# Designing a minibinder against a Bacillota THIF-type NAD/FAD binding fold domain-containing protein

Target sequence: MKKKDKTSWNDYEEIFPFIVQIGTGGTGGYLVQHIAQLLGTTGQPATYVVADPDVIEEKNLGNQLFLKSEVGMKKAEVLAQRYSYAYNLDIRSFTDRYIESVEDIRSLFNQDYMDVGQGGFSNKLLLPILIGCVDNNFSRQIMHEFFQQYPGIYIDAGNEATEVPADWQTRAKSEWTEAELQTFKESGWSGQVVTGVNLNLAKLPAVGEVYPDILEDNGSIRPSSLSCTQLTASEPQRLIVNKFAATAILSVLTEIVEDHTVSRHVTFFHAKKGYMRSTEAGVEA

Starting minibinder: SLEDLIEDLMKGKSPKAVQILNMIKDKVSDDPPEKAKFFIATAILLAYEKLDEETIEKLREIIEELQ

All structures and binding outcomes here were predicted by computation, and none was measured in an assay.

## Contacts along helices 2 and 3

Round 1 made two substitutions in the starting binder, the initial reference: M23->I in helix 2 and E34->V in helix 3. M23 had rested against target M114 and F121, and E34 against target L201. The pair was predicted to diminish binding sharply. No reliable pose emerged, so neither substitution could be singled out, and the reference stood.

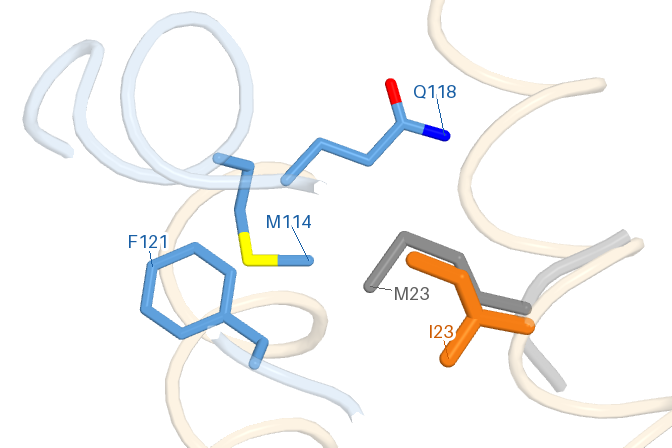
M23->I overlaid on the earlier pose near target M114, Q118 and F121, with the old side chain gray, the new one orange and target residues blue. The close-ups each come from a single predicted structure, whose polar contacts are dashed; only those that persist from model to model count as bonds in the text.

Round 2 introduced A47->Y in helix 3, where the alanine had only grazed target N110 and M114. The variant outperformed the reference in silico and replaced it. Y47 packed against target Q111 and M114 and hydrogen-bonded to the backbone of Y113 and M114. Binder F38 also gained packing with target N200, and binder L46 with target Q111. Tyrosine probably suited this loop because it offered both a broad ring and a polar tip where alanine had little reach.

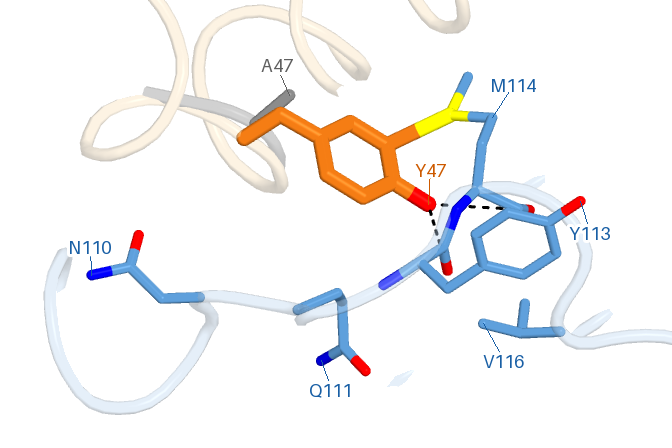
A47->Y beside target N110, Q111, Y113 and M114.

## Helix 3 and the surface around target F109

Round 3 tested L45->I. The leucine had sat among target R106, F109, P128, F146 and Y150. This substitution was predicted to impair binding severely and was dropped. I45 kept the aromatic neighbors, but lost target R106 and P128 while picking up P151. Leucine and isoleucine are equally large and similarly hydrophobic, so this pocket appeared to select for shape.

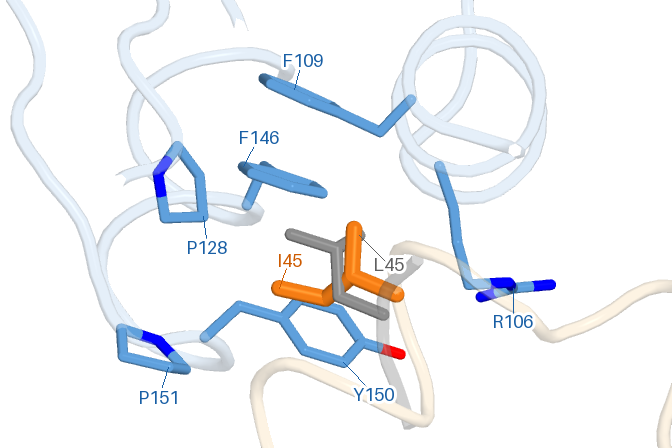
L45->I among target R106, F109, P128, F146, Y150 and P151.

Round 4 combined E34->D with Y48->F. Binder E34 had touched target L201 and hydrogen-bonded to N200 through the backbone, while binder Y48 lay against target R106. The variant underperformed the reference badly in silico. Without a dependable pose, the shorter acid and the missing hydroxyl could not be judged separately.

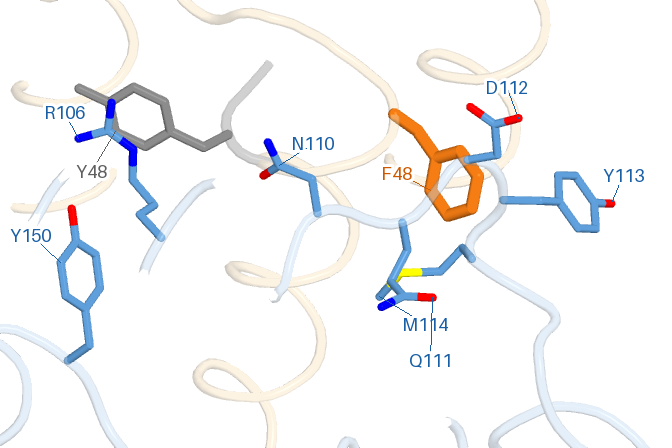
Y48->F overlaid on the earlier pose near target R106, N110 and Y150.

Round 5 paired F39->L with L45->E. Binder F39 had leaned on target L126, and L45 had occupied the pocket lined by target F109, F146 and Y150. Together they were predicted to diminish binding greatly, and the complex could not be modelled with confidence. Burying a carboxylate among aromatic rings was a plausible cost, although losing the ring at position 39 may have contributed.

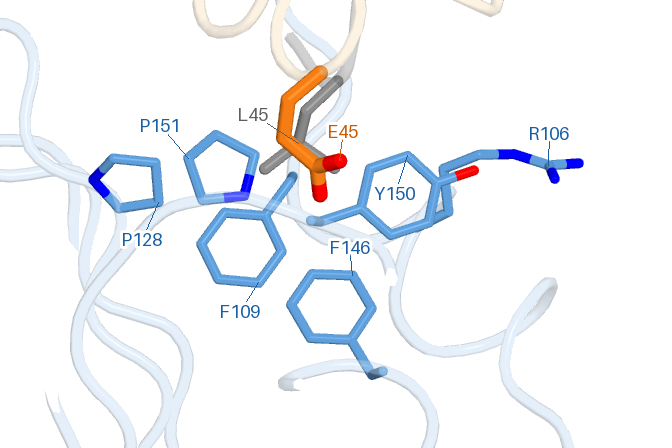
L45->E overlaid on the earlier pose among target F109, P128, F146 and Y150.

In round 6 the substitutions were L46->I and E49->L. Binder L46 had packed against target F18, F109 and Q111, sharing a main-chain hydrogen bond with Q111. Binder E49 had touched and hydrogen-bonded to target N110. The pair was predicted to impair binding heavily, and no trustworthy pose resulted. Branching nearer the backbone at 46 or losing the polar side chain at 49 could have been responsible.

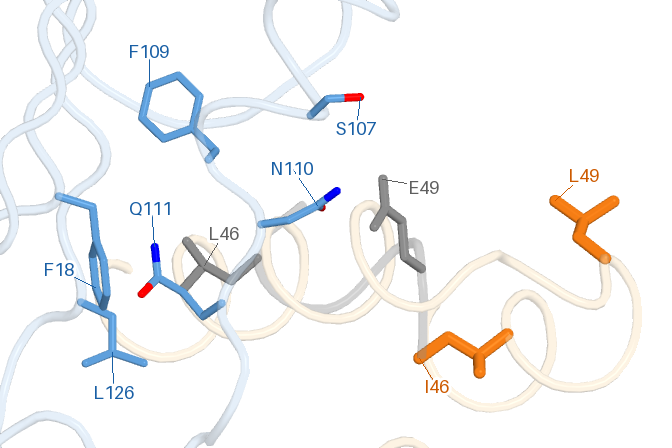
L46->I and E49->L overlaid on the earlier pose near target F18, F109, N110 and Q111.

Round 7 brought Y48->N and E49->K, replacing the binder's contacts with target R106 and N110, respectively. In silico, this variant underperformed by a wide margin. Its placement was uncertain, but it had removed a ring from beside the target arginine and put a positive charge nearby, either of which might have been unfavorable.

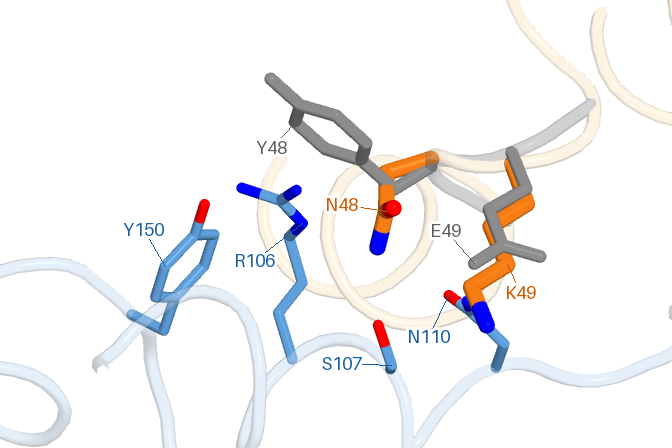
Y48->N and E49->K overlaid on the earlier pose near target R106, S107 and N110.

Round 8 joined L45->I to L46->F. These adjacent leucines had both touched target F109, with L45 also reaching F146 and Y150, and L46 reaching F18 and Q111. The combination was predicted to diminish binding steeply and gave no credible pose. Since L45->I had been costly alone, the result said little about phenylalanine at 46.

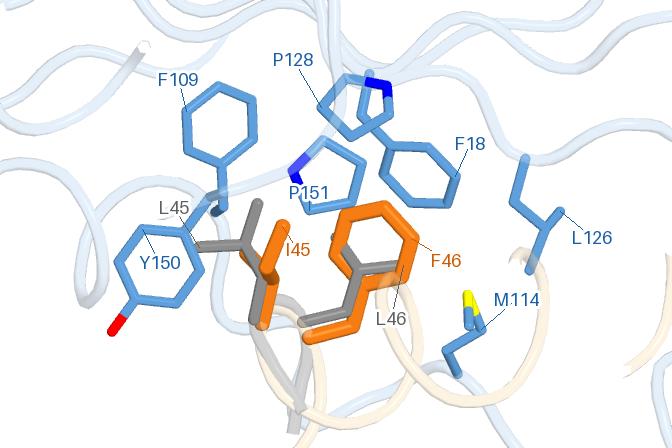
L45->I and L46->F near target F18, F109, P128 and Y150.

## The target's pocket and the loop after N110

Round 9 combined K16->R in helix 2 with L45->I. Binder K16 had only brushed target D112, whereas L45 had filled the pocket between target R106, P128 and the aromatic residues. The variant fell far short in silico, underperforming the reference. R16 formed a salt bridge with target D115 and hydrogen bonds to the backbone of D112 and M114, but I45 lost target R106, P128 and F146. The new polar contacts apparently could not offset the poorer fit in the pocket.

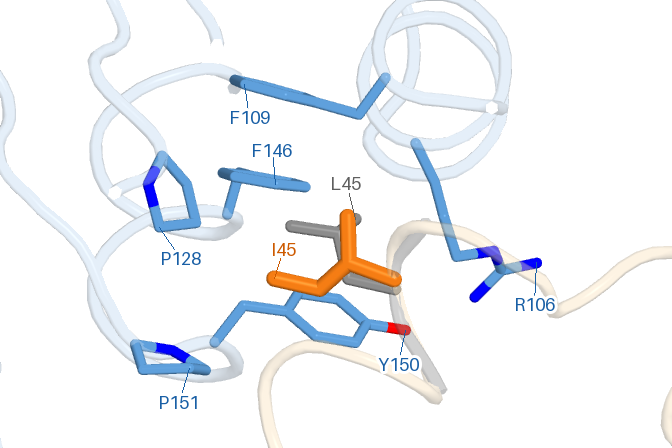
L45->I with target R106, F109, P128, F146, Y150 and P151.

Round 10 tried Q19->F and L46->M. Binder Q19 had packed against and hydrogen-bonded to target Y113, and binder L46 had touched target F18, F109 and Q111. The pair was predicted to impair binding substantially. F19 lay against target Q118 instead, while M46 traded packing on target F109 and Q111 for M114, L126 and P128. Despite gains elsewhere, binder Y47 lost its packing on target M114, and binder E49 its hydrogen bond to target N110. Either substitution may have loosened the hold on this loop.

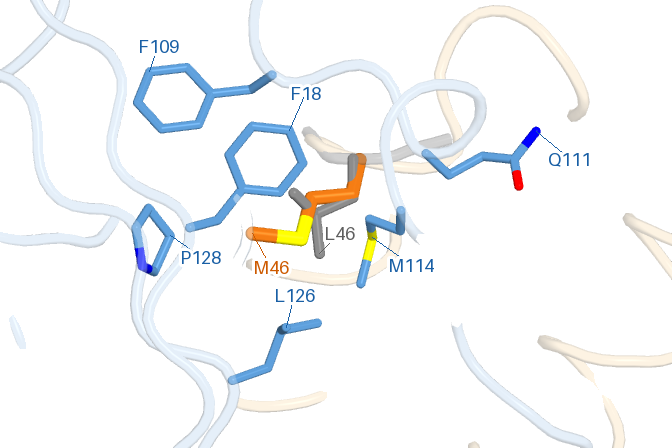
L46->M among target F18, F109, Q111, M114, L126 and P128.

Round 11 made M23->Y and L45->A. The methionine had contacted target M114 and F121, and the leucine the pocket around target F109. A large drop in binding was predicted, with no well-defined pose. Alanine probably left much of the pocket empty, though the bulkier residue at 23 could also have interfered.

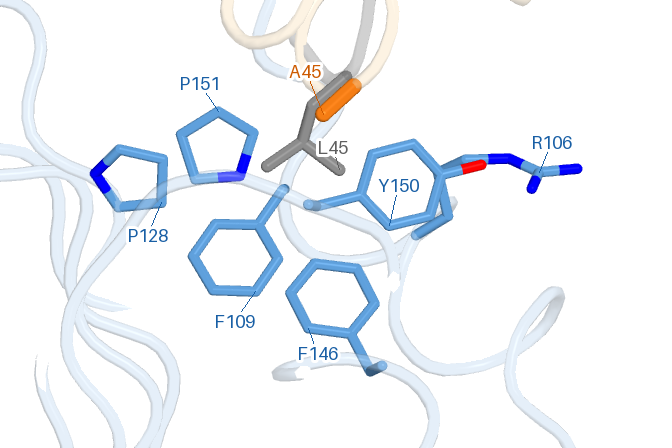
L45->A beside target F109, P128, F146 and Y150.

Round 12 introduced T42->M and L45->M. Binder T42 had rested on target L126 and P128, one helical turn from L45 in its pocket. The variant underperformed severely in silico. M42 added target P151, but M45 lost target R106 and F109. Binder E34 and F38 also lost their packing on target L201 and L125, respectively. The flexible methionines may have seated the helix less well, although their effects were not separated.

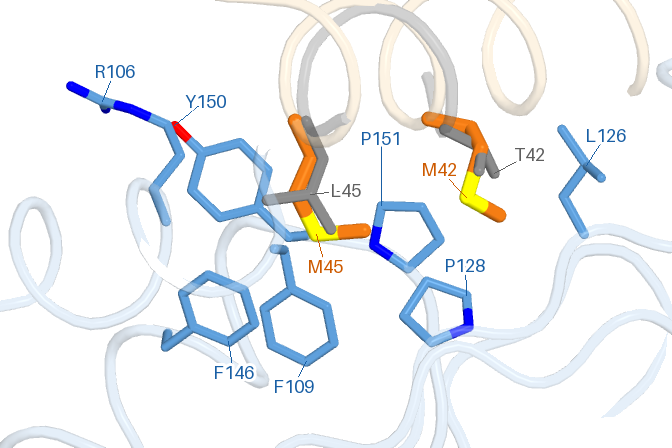
T42->M and L45->M near target F109, L126, P128 and P151.

Round 13 tested L46->G alone, removing the side chain that had met target F18, F109 and Q111. It was predicted to diminish binding markedly. G46 made only glancing contact with target F109, N110 and M114, and binder E49 lost its hydrogen bond to target N110. Lost hydrophobic packing was the likely cause, perhaps compounded by glycine's tendency to destabilize helices. The round 2 design remained the reference.

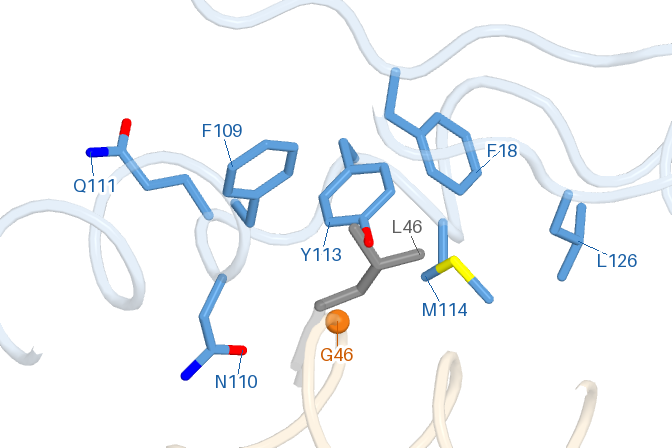
L46->G near target F18, F109, N110, Q111 and M114.

## The region around target L126, P151 and N200

Round 14 combined A36->V with F38->Y. Binder A36 had made no lasting target contact, while binder F38 had packed against target L125, P151, L199 and N200. The pair was predicted to boost binding and became the reference. V36 still made no stable contact. Y38 kept the ring's neighbors and added a hydrogen bond to the backbone of target L126. That bond offered a plausible explanation, since a strand's backbone can satisfy a hydroxyl, but an indirect contribution from V36 was not excluded.

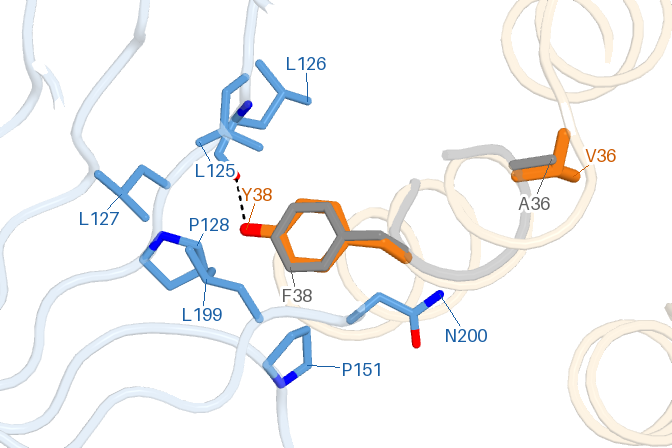
A36->V and F38->Y, with target L125, L126, P151, L199 and N200.

Round 15 made D30->K in helix 2 and A41->E in helix 3. The aspartate had lacked a persistent target contact, and the alanine had touched target P151. These substitutions were predicted to improve binding, and both were carried into a new reference. K30 just grazed target S122 and N123, and E41 still lay against P151. Elsewhere, binder K16 and Y47 gained hydrogen bonds to the backbone of target D112 and Y113, respectively, and binder I20 gained packing on target M114. Contacts at the substituted positions did not explain the gain.

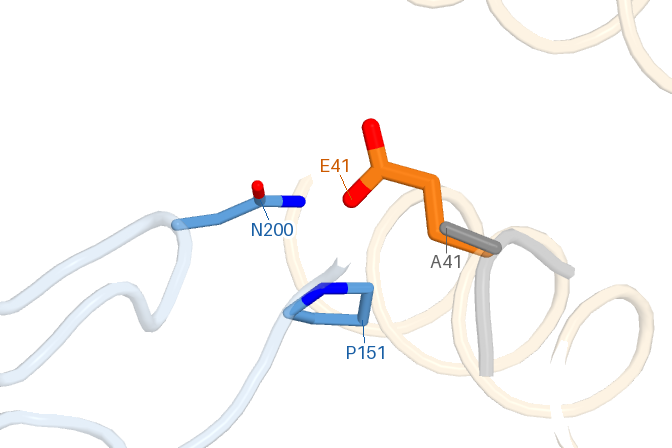
A41->E beside target P151 and N200.

Round 16 paired K16->E with E34->D. Binder K16 had hydrogen-bonded to the backbone of target D112, and binder E34 had made a backbone hydrogen bond to target N200. The variant greatly underperformed the reference in silico and was dropped. The binder adopted a different pose, in which E16 had no stable contact and D34 formed a salt bridge with target R92. Repulsion between E16 and the acidic loop may have contributed, but the substitutions were not tested apart.

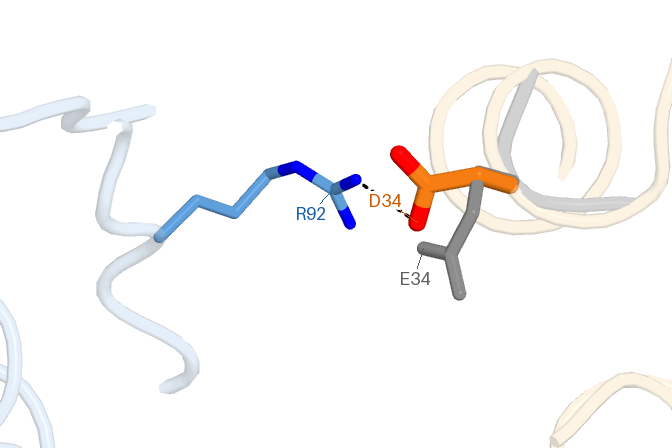
E34->D near target R92, with the old binder overlaid on the new pose.

## What the target wanted from a binder

The best design came from round 15 and carried D30->K, A36->V, F38->Y, A41->E and A47->Y. It had a confidently modelled interface and far outperformed the starting binder in silico.

Its sequence: SLEDLIEDLMKGKSPKAVQILNMIKDKVSKDPPEKVKYFIETAILLYYEKLDEETIEKLREIIEELQ

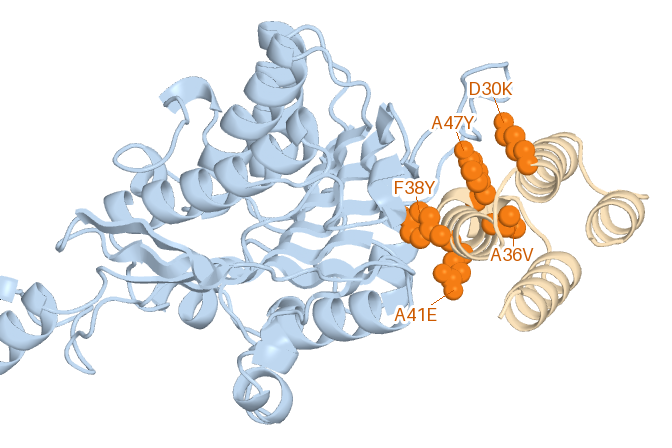
The whole final complex, with the target pale blue, the binder pale orange and side chains that differ from the start as orange spheres.

The predictions favored a binder anchored by helix 3, with leucine at 45 in the pocket formed by target R106, F109, P128, F146 and Y150, and leucine at 46 against target F18 and Q111. Single substitutions showed that even isoleucine at 45 was costly, as was glycine at 46.

On either side, they favored tyrosines that combined packing with hydrogen bonds to the target backbone: binder Y47 at the loop around target Y113 and, on less direct evidence, binder Y38 at target L126.

The favored design also kept binder T42 on target L126 and P128, Y48 against target R106, E49 bonded to target N110, and K50 paired with target D112. From helix 2, M23 rested on target M114 and K16 reached the backbone of target D112. These residues were either untested or replaced only in pairs, so their individual importance remained uncertain.

Overall, the predictions argued against shrinking, reshaping or charging the central leucines, and suggested caution with an acid at 16 or with losing the acid at 49. They favored preserving the hydrophobic core while adding hydrogen bonds to the target backbone around it.